# Nanobody variants against a Halobellus DUF7344 protein

The starting design is a 119-residue nanobody (VHH) that the modelling cannot place reliably on its target, a DUF7344 domain-containing protein from Halobellus. All structures and binding effects here are computed, not measured.

Target sequence, possibly a single domain: MVYSRNGADSSAERREDSEQLADDQLYQALASRTRRRLLFFLLDEKESTVETVATVLAGWNADETGSMSTAADRDKILLELSHNHLPRLEEAGLLSYDRQGGDLRIERLDPLLAALVSKSVDSERMPES

Starting nanobody: QVQLAETGGGLVQPGGARTLSCAASESVSSFLLMGWYRQAPGKPRELVAEIFIDGTTNYGDSLKGRFTISRDNAANTVNLQMNNLAPEDTALYYCNAHRLKGRLVLEYWGQGTQVTVSS

Structure prediction before any mutation:
């Protein structure tokens, strides 16, 4: 850690502050089981759409609760994706999201980070739609 | 530099229980992932349990629900409760943690604590 006591400004200190902000955004983005499931799906598919992701997540939720997935369940997930999850993931640099077309593309992740995302989901098994 | 310190090891009778604790030099809530691994003599190191920053947990297949991982923010520890211990659980148990820095994942290990299950 490059650190000058009492606030001396340096390029190393500014770079560390910028890395800390980016790290905070990544921690926040990854602190959601829904977002980790979304990333897990995209790590395998590379590209998808908001509609496909909503269907996959709705199926996952239905499997967990032993209930049937409904059109209302999927619509709720679509709203959550559009207003919360996708903007947060895009801000953290984990995916690109084309709001007009609904297209999603995973960004290149650090291999250990991708492995950790996959581990977080492996015990739950992704549901077949 | 992050330091992890395991406690709670020792000798246990078959069928007994034990709790391992991992203390960290930084807040346990600041890691993306913390967990426990074990290594028995002559065997590869294997996952025992892990807990993600949002509280999601994952367990090794060989443990069959006998082990429980939890995070205690007040004590600043990640704990492993082990029940119904058998000789096959004899191993050196390691605390493990991952954090993000500059979009890279940094990995840390403790020194390990020995758990020995004998009659």
């Amino acid at each position: 850690m490059v650190y000058s006591r009492n606030g001396a400004d340096s390029s190393a200190e500014r770079r560390e502050d910028s890395e800390q902000l980016a790290d905070d955004q990544l921690y926040q983005a990854l602190a959601s089981r829904t977002r980790r499931r979304l990333l897990f799906f995209l790590l395998d598919e590379k590209e998808s759409t908001v509609e496909t992701v909503a269907t996959v997540l709705a199926g996952w939720n239905a499997d967990e609760t032993g209930s049937m997935s409904t059109a209302a369940d999927r619509d709720k997930i679509l709203l959550e994706l559009s207003h919360n999850h996708l903007p947060r993931l895009e801000e953290a640099g984990l995916l690109s999201y084309d709001r007009q077309g609904g297209d999603l593309r995973i960004e290149r992740l650090d291999p250990l980070l991708a492995a950790l995302v996959s581990k977080s989901v492996d015990s739950e098994r992704m549901p077949e739609s | 530099q992050v330091q992890l310190a395991e406690t709670g090891g020792g000798l246990v009778q078959p069928g007994g229980a034990r709790t391992l604790s991992c203390a960290a030099s930084e807040s346990v809530s600041s890691f993306l992932l913390m967990g426990w691994y074990r290594q028995a003599p002559g065997k590869p190191r294997e996952l025992v349990a892990e807990i993600f920053i949002d509280g999601t947990t994952n367990y090794g297949d060989s443990l069959k629900g006998r082990f429980t991982i939890s995070r205690d923010n007040a004590a600043n520890t990640v704990n492993l409760q082990m029940n119904n211990l058998a000789p096959e659980d004899t191993a050196l148990y390691y605390c493990n943690a991952h954090r993000l820095k500059g979009r890279l994942v940094l990995e840390y290990w403790g020194q390990g604590t020995q758990v020995t299950v004998s009659s």

Numbering runs sequentially along each chain, without an antibody scheme. Mutations are always in the nanobody, and each variant is built from and compared with the current lead, initially the starting design.

## 1. S30->F and L32->W

Both CDR1 residues, whose contacts are undefined, become large aromatics. Predicted binding is reduced. The variant also lacks a reliable pose, so the cause is unclear.

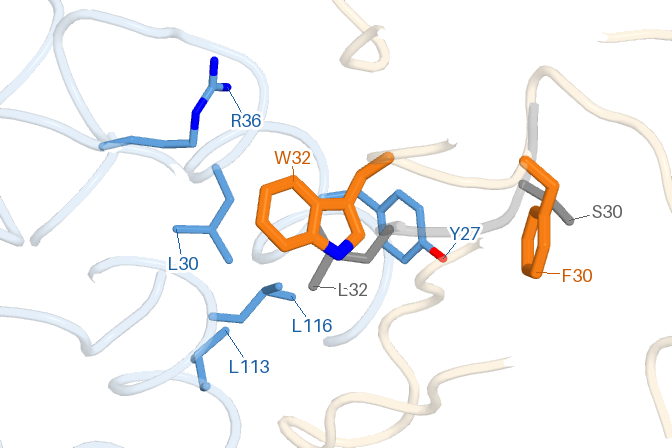
S30->F and L32->W with target Y27, L30 and L116, showing old side chains in gray, new ones in orange and target residues in blue. These views use one predicted model apiece and draw its polar contacts as dashes; a bond that most other predictions lack is treated as absent in the text.

## 2. F52->K and I53->Y

In CDR2, a charge replaces a ring and a ring replaces a branched side chain, neither position having known partners. The variant scores below the current lead, and its placement remains uncertain.

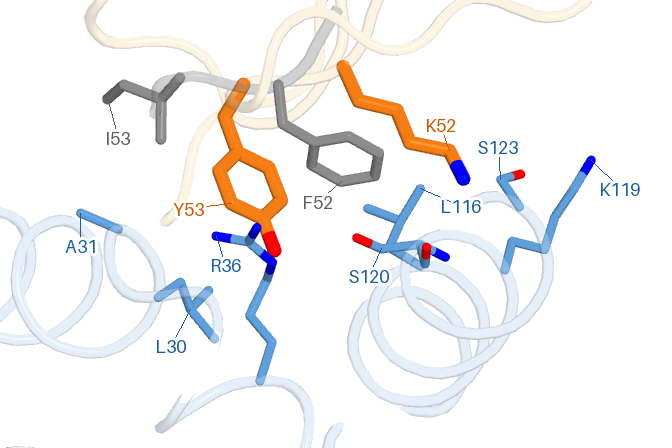
F52->K and I53->Y with target A31, R36, L116 and S120.

## 3. R99->D

This mutation reverses the charge of a CDR3 residue with no assigned contacts. It is expected to hurt, though there is no trustworthy interface to show why.

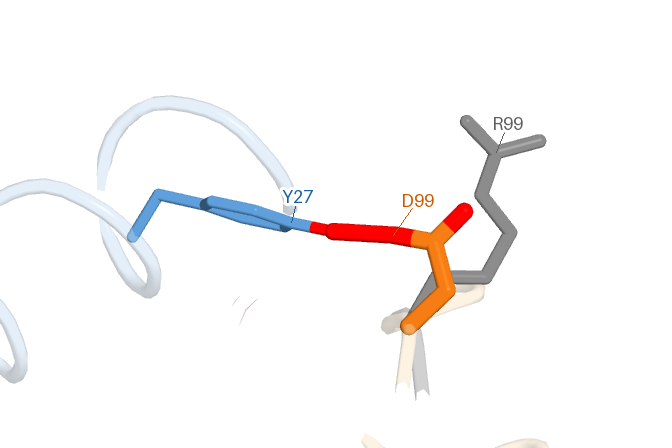
R99->D with target Y27.

## 4. D54->N and N58->I

CDR2 loses a negative charge and gains a hydrophobic side chain, at positions whose partners are unknown. The result is a predicted loss, again without a settled pose.

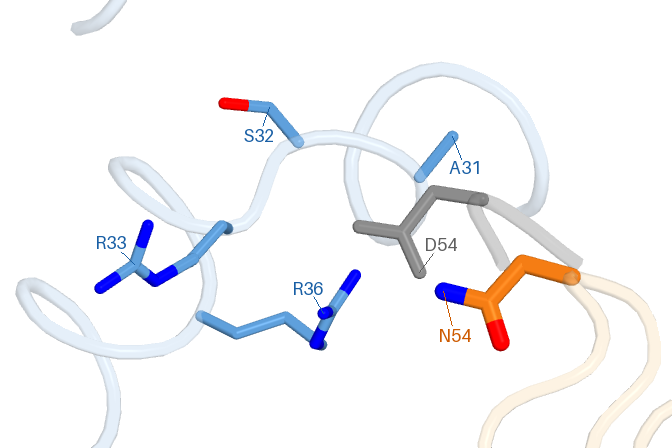
D54->N with target A31, S32, R33 and R36.

## 5. T56->N and L100->R

An amide enters CDR2 and a positive charge replaces a CDR3 leucine; neither original residue has defined contacts. The modelled interaction gets weaker, and the binding mode stays unresolved.

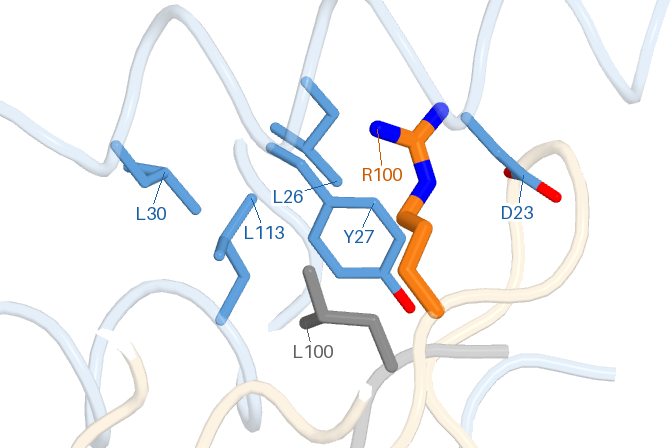
L100->R with target L26, Y27, L30 and L113.

## 6. F52->Q

The CDR2 phenylalanine, still without identified partners, becomes a neutral polar residue. Predicted binding is essentially unchanged. With neither design reliably placed, this says little about the position.

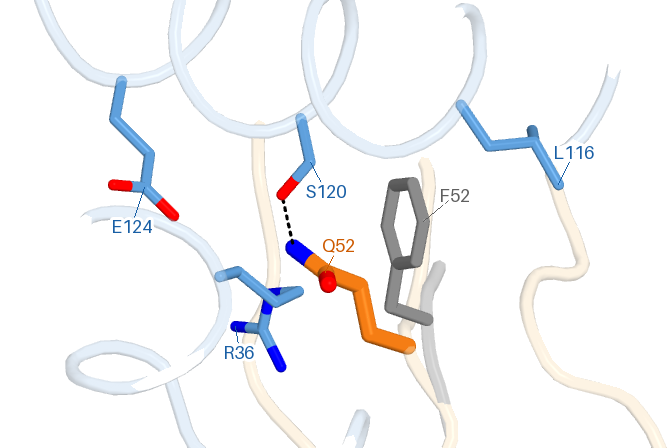
F52->Q with target R36, L116 and S120.

## 7. G102->L

A CDR3 glycine with no established contacts acquires a hydrophobic side chain. This is a predicted gain, and the variant becomes the current lead.

A well-defined pose emerges, in which L102 lies against target E19 and hydrogen-bonds through its backbone to target D23. Leucine may help both by adding contact surface and by restricting a flexible loop.

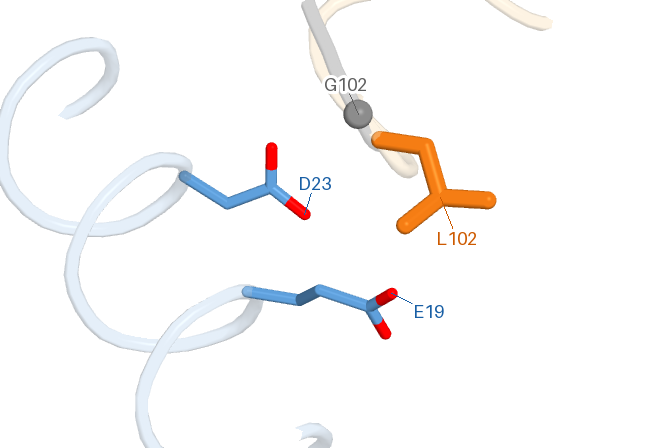
G102->L with target E19 and D23.

## 8. I53->P

Proline replaces a CDR2 isoleucine that rests on target Y27 and A31. The variant scores far below the current lead, and the pose becomes unreliable. Proline probably removes useful packing while constraining the backbone of the loop.

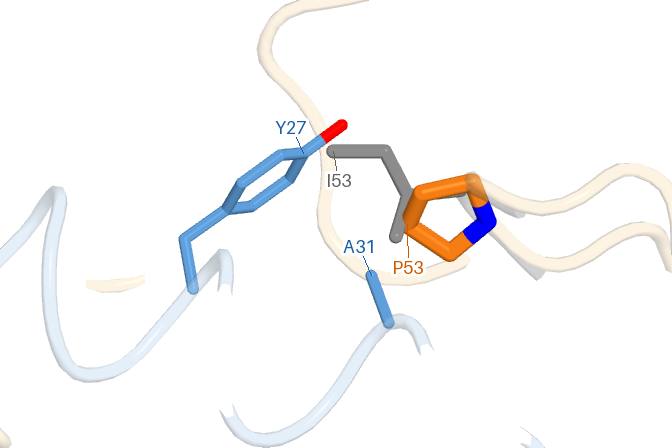
I53->P with target Y27 and A31.

## 9. D54->S and L100->F

D54 in CDR2 touches target A31 and forms a salt bridge with target R36. L100 in CDR3 packs against target L26 and Y27, with a backbone hydrogen bond to the latter. The pair of mutations is expected to hurt.

No dependable pose remains. Serine cannot keep the salt bridge and phenylalanine may fit the leucine's site poorly, but their effects cannot be separated.

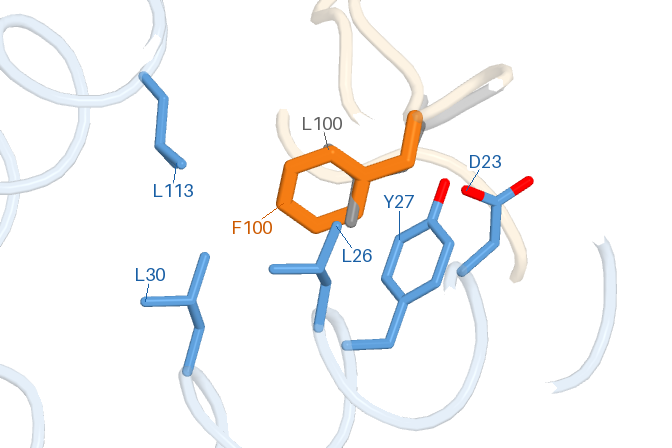
L100->F with target L26, Y27, L30 and L113.

## 10. T56->I and V105->A

T56 in CDR2 hydrogen-bonds to target R36, while V105 in CDR3 contacts target L112, L113 and L116. The variant scores about level with the current lead, and neither mutation is kept.

I56 only grazes target R33 and R36, and nanobody N58 loses contact with target S123. A105 retains target L112 and L113 and adds a backbone hydrogen bond to target D110, so gains and losses may cancel.

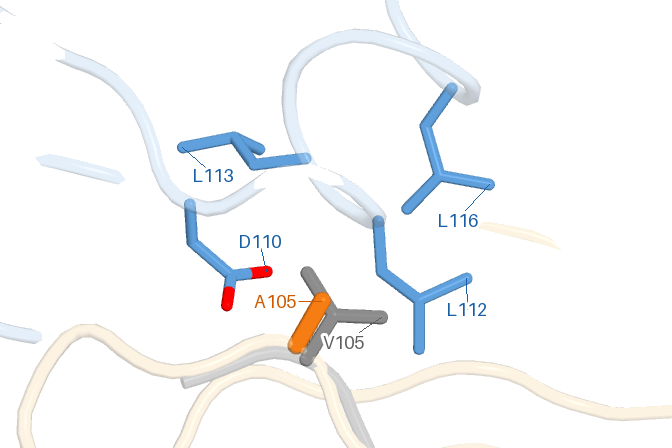
V105->A with target D110, L112, L113 and L116.

## 11. K101->S

Serine replaces a CDR3 lysine that only brushes target D23. Predicted binding hardly moves, and the lysine stays. S101 makes the same marginal contact, suggesting that this side chain contributes little.

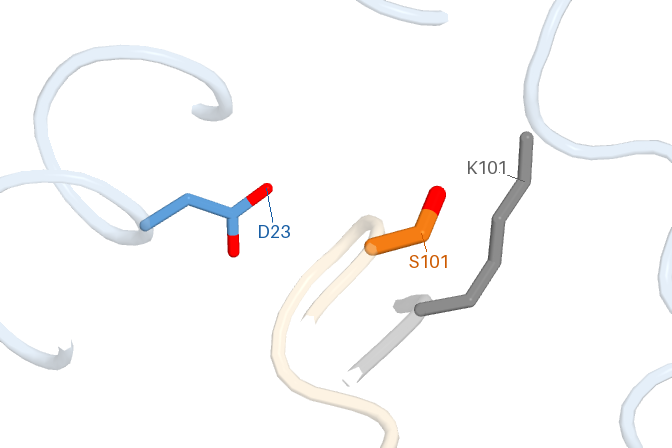
K101->S with target D23.

## 12. F52->W and H98->Y

F52 in CDR2 lies against target R36 and S120, and H98 in CDR3 against target L116. The modelled interaction gets much stronger, and both mutations pass into the current lead.

W52 keeps the old contacts, extends to target L116 and V117, and hydrogen-bonds to target S120. Y98 spans target L112 and L116. Nanobody E50 and N58 also gain hydrogen bonds to target S120, while nanobody S30 loses its backbone bond to target Y27. The larger rings probably cover this hydrophobic helix face more fully, although their separate shares are unknown.

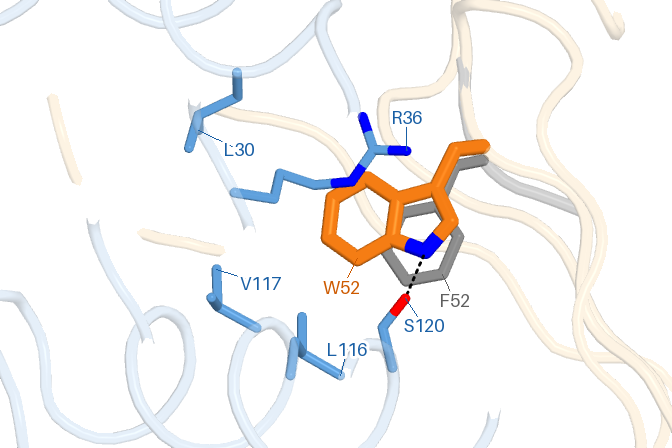
F52->W with target R36, L116, V117 and S120.

## 13. N58->D and V105->A

N58 in CDR2 hydrogen-bonds to target S120 and touches target S123; V105 in CDR3 sits on target L112 and L113. Predicted binding is improved, and this variant takes over as the current lead.

D58 keeps the hydrogen bond and adds packing on target S120, despite the nearby like charge of target E124. A105 retains both leucines and bonds through its backbone to target D110. Nanobody L100, R103 and L104 gain contacts with target L113, G93 and D110, respectively, while nanobody E50 loses its bond to target S120. Alanine may let CDR3 settle closer, but it brought no net gain in variant 10, so neither mutation can take sole credit.

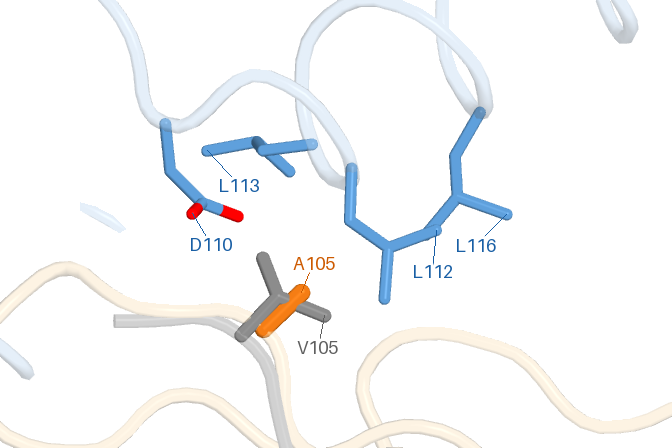
V105->A with target D110, L112, L113 and L116.

## 14. D58->N and R103->I

D58, on target S120 and S123, reverts to asparagine. R103 in CDR3 touches target L26, makes a backbone hydrogen bond to target D23, and bonds to the backbone of target A92 and G93. The variant shows a large predicted loss.

The nanobody can no longer be placed reliably. Earlier leads held a pose with N58, so suspicion falls on isoleucine, whose side chain cannot donate hydrogen bonds, though it is not tested alone.

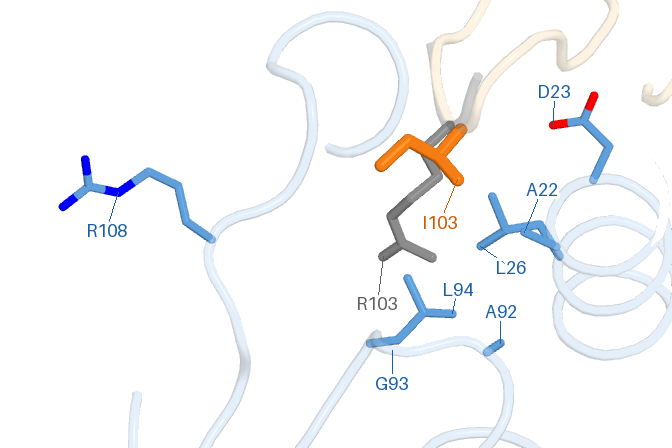
R103->I with target D23, L26, A92 and G93.

## 15. T56->K and A105->R

Long, positive side chains replace T56, which bonds to target R36, and A105, which contacts target D110, L112 and L113. Predicted binding is sharply reduced, and no credible pose survives. Lysine may repel target R36, and arginine may be too bulky and polar for the leucine patch.

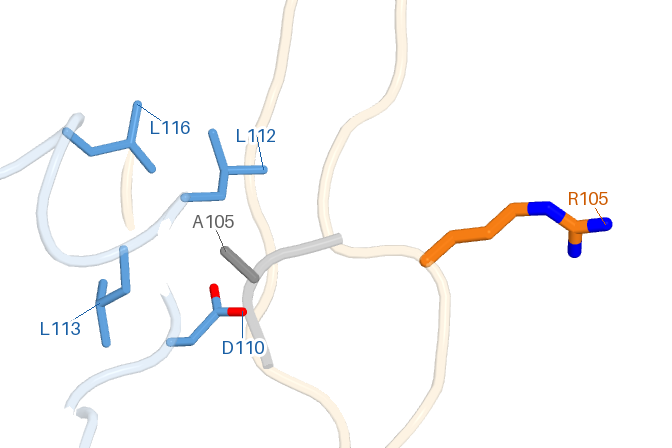
A105->R overlaid on the earlier design's pose, with target D110, L112, L113 and L116.

## 16. K101->S

This mutation recurs in the updated lead, where K101 still makes only glancing contact with target D23. The modelled interaction stays much the same, and the lead stands. Serine is equally peripheral, consistent with a tolerant position.

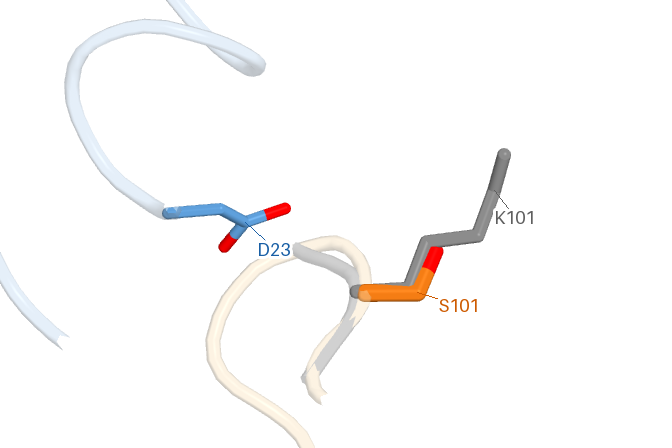
K101->S with target D23.

## 17. Y98->N

A small amide replaces the CDR3 ring covering target L112 and L116. The mutation is expected to hurt substantially.

N98 reaches only target L116. Nanobody W52 loses target V117, and both W52 and D58 lose their hydrogen bonds to target S120. New bonds from nanobody S30 to target Y27 and from nanobody D54 to the target R33 backbone do not compensate. Tyrosine appears to supply packing and also to hold CDR2 in position against the helix.

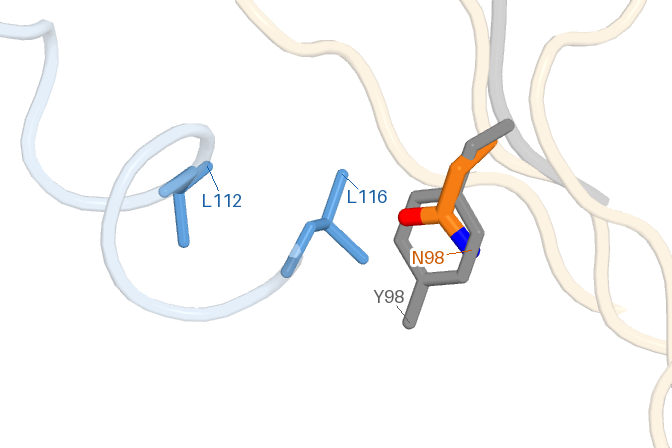
Y98->N with target L112 and L116.

## 18. D54->S and D58->E

In CDR2, D54 forms the salt bridge to target R36, and D58 engages target S120 and S123. The variant scores far below the current lead.

S54 touches target A31 and bonds to its backbone, but the salt bridge is gone. E58 loses both serine contacts while staying near target E124. Nanobody W52 and T56 lose their hydrogen bonds, and A105 loses target L113. The missing charge pair and uncompensated repulsion could both contribute.

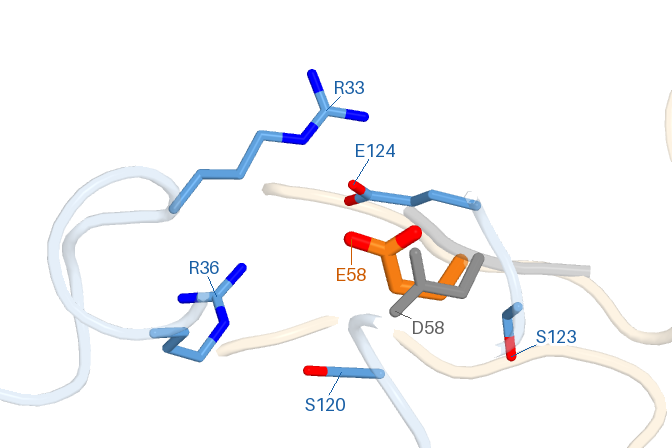
D58->E with target S120, S123 and E124.

## The resulting design

Variant 13 is the best overall, carrying F52->W, N58->D, H98->Y, G102->L and V105->A. It scores far above the starting design and has a confidently modelled interface.

Final nanobody: QVQLAETGGGLVQPGGARTLSCAASESVSSFLLMGWYRQAPGKPRELVAEIWIDGTTDYGDSLKGRFTISRDNAANTVNLQMNNLAPEDTALYYCNAYRLKLRLALEYWGQGTQVTVSS

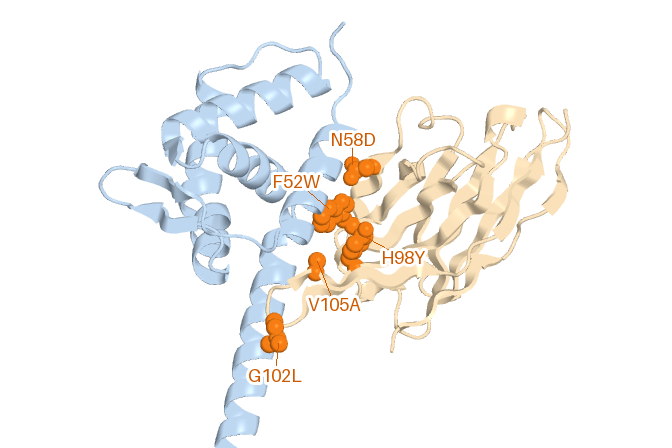
The final complex, with the target in pale blue, the nanobody in pale orange and mutated side chains as orange spheres.

## What the target wants from a binder

The predictions favor hydrophobic coverage of target L112, L113, L116 and V117, with large aromatics at nanobody positions 52 and 98 and a small residue at 105. Nanobody L32, I53 and L100 cover an adjoining patch around target Y27. Leucine is favored over glycine at 102, beside target E19 and D23, while position 101 accepts lysine or serine.

Polar contacts surround this packing. In the model, nanobody D54 and T56 engage target R36, W52 and D58 bond to target S120, and R103 reaches the backbone of target A92 and G93. Nanobody E50 and framework Y37 engage target K119, though neither is varied.

The clearest changes to avoid are proline at 53 and asparagine at 98. On evidence from paired mutations only, the predictions also disfavor removing the charge at 54 or 103, replacing L100 with arginine or phenylalanine, lengthening D58 to glutamate, and placing long positive side chains at 56 and 105.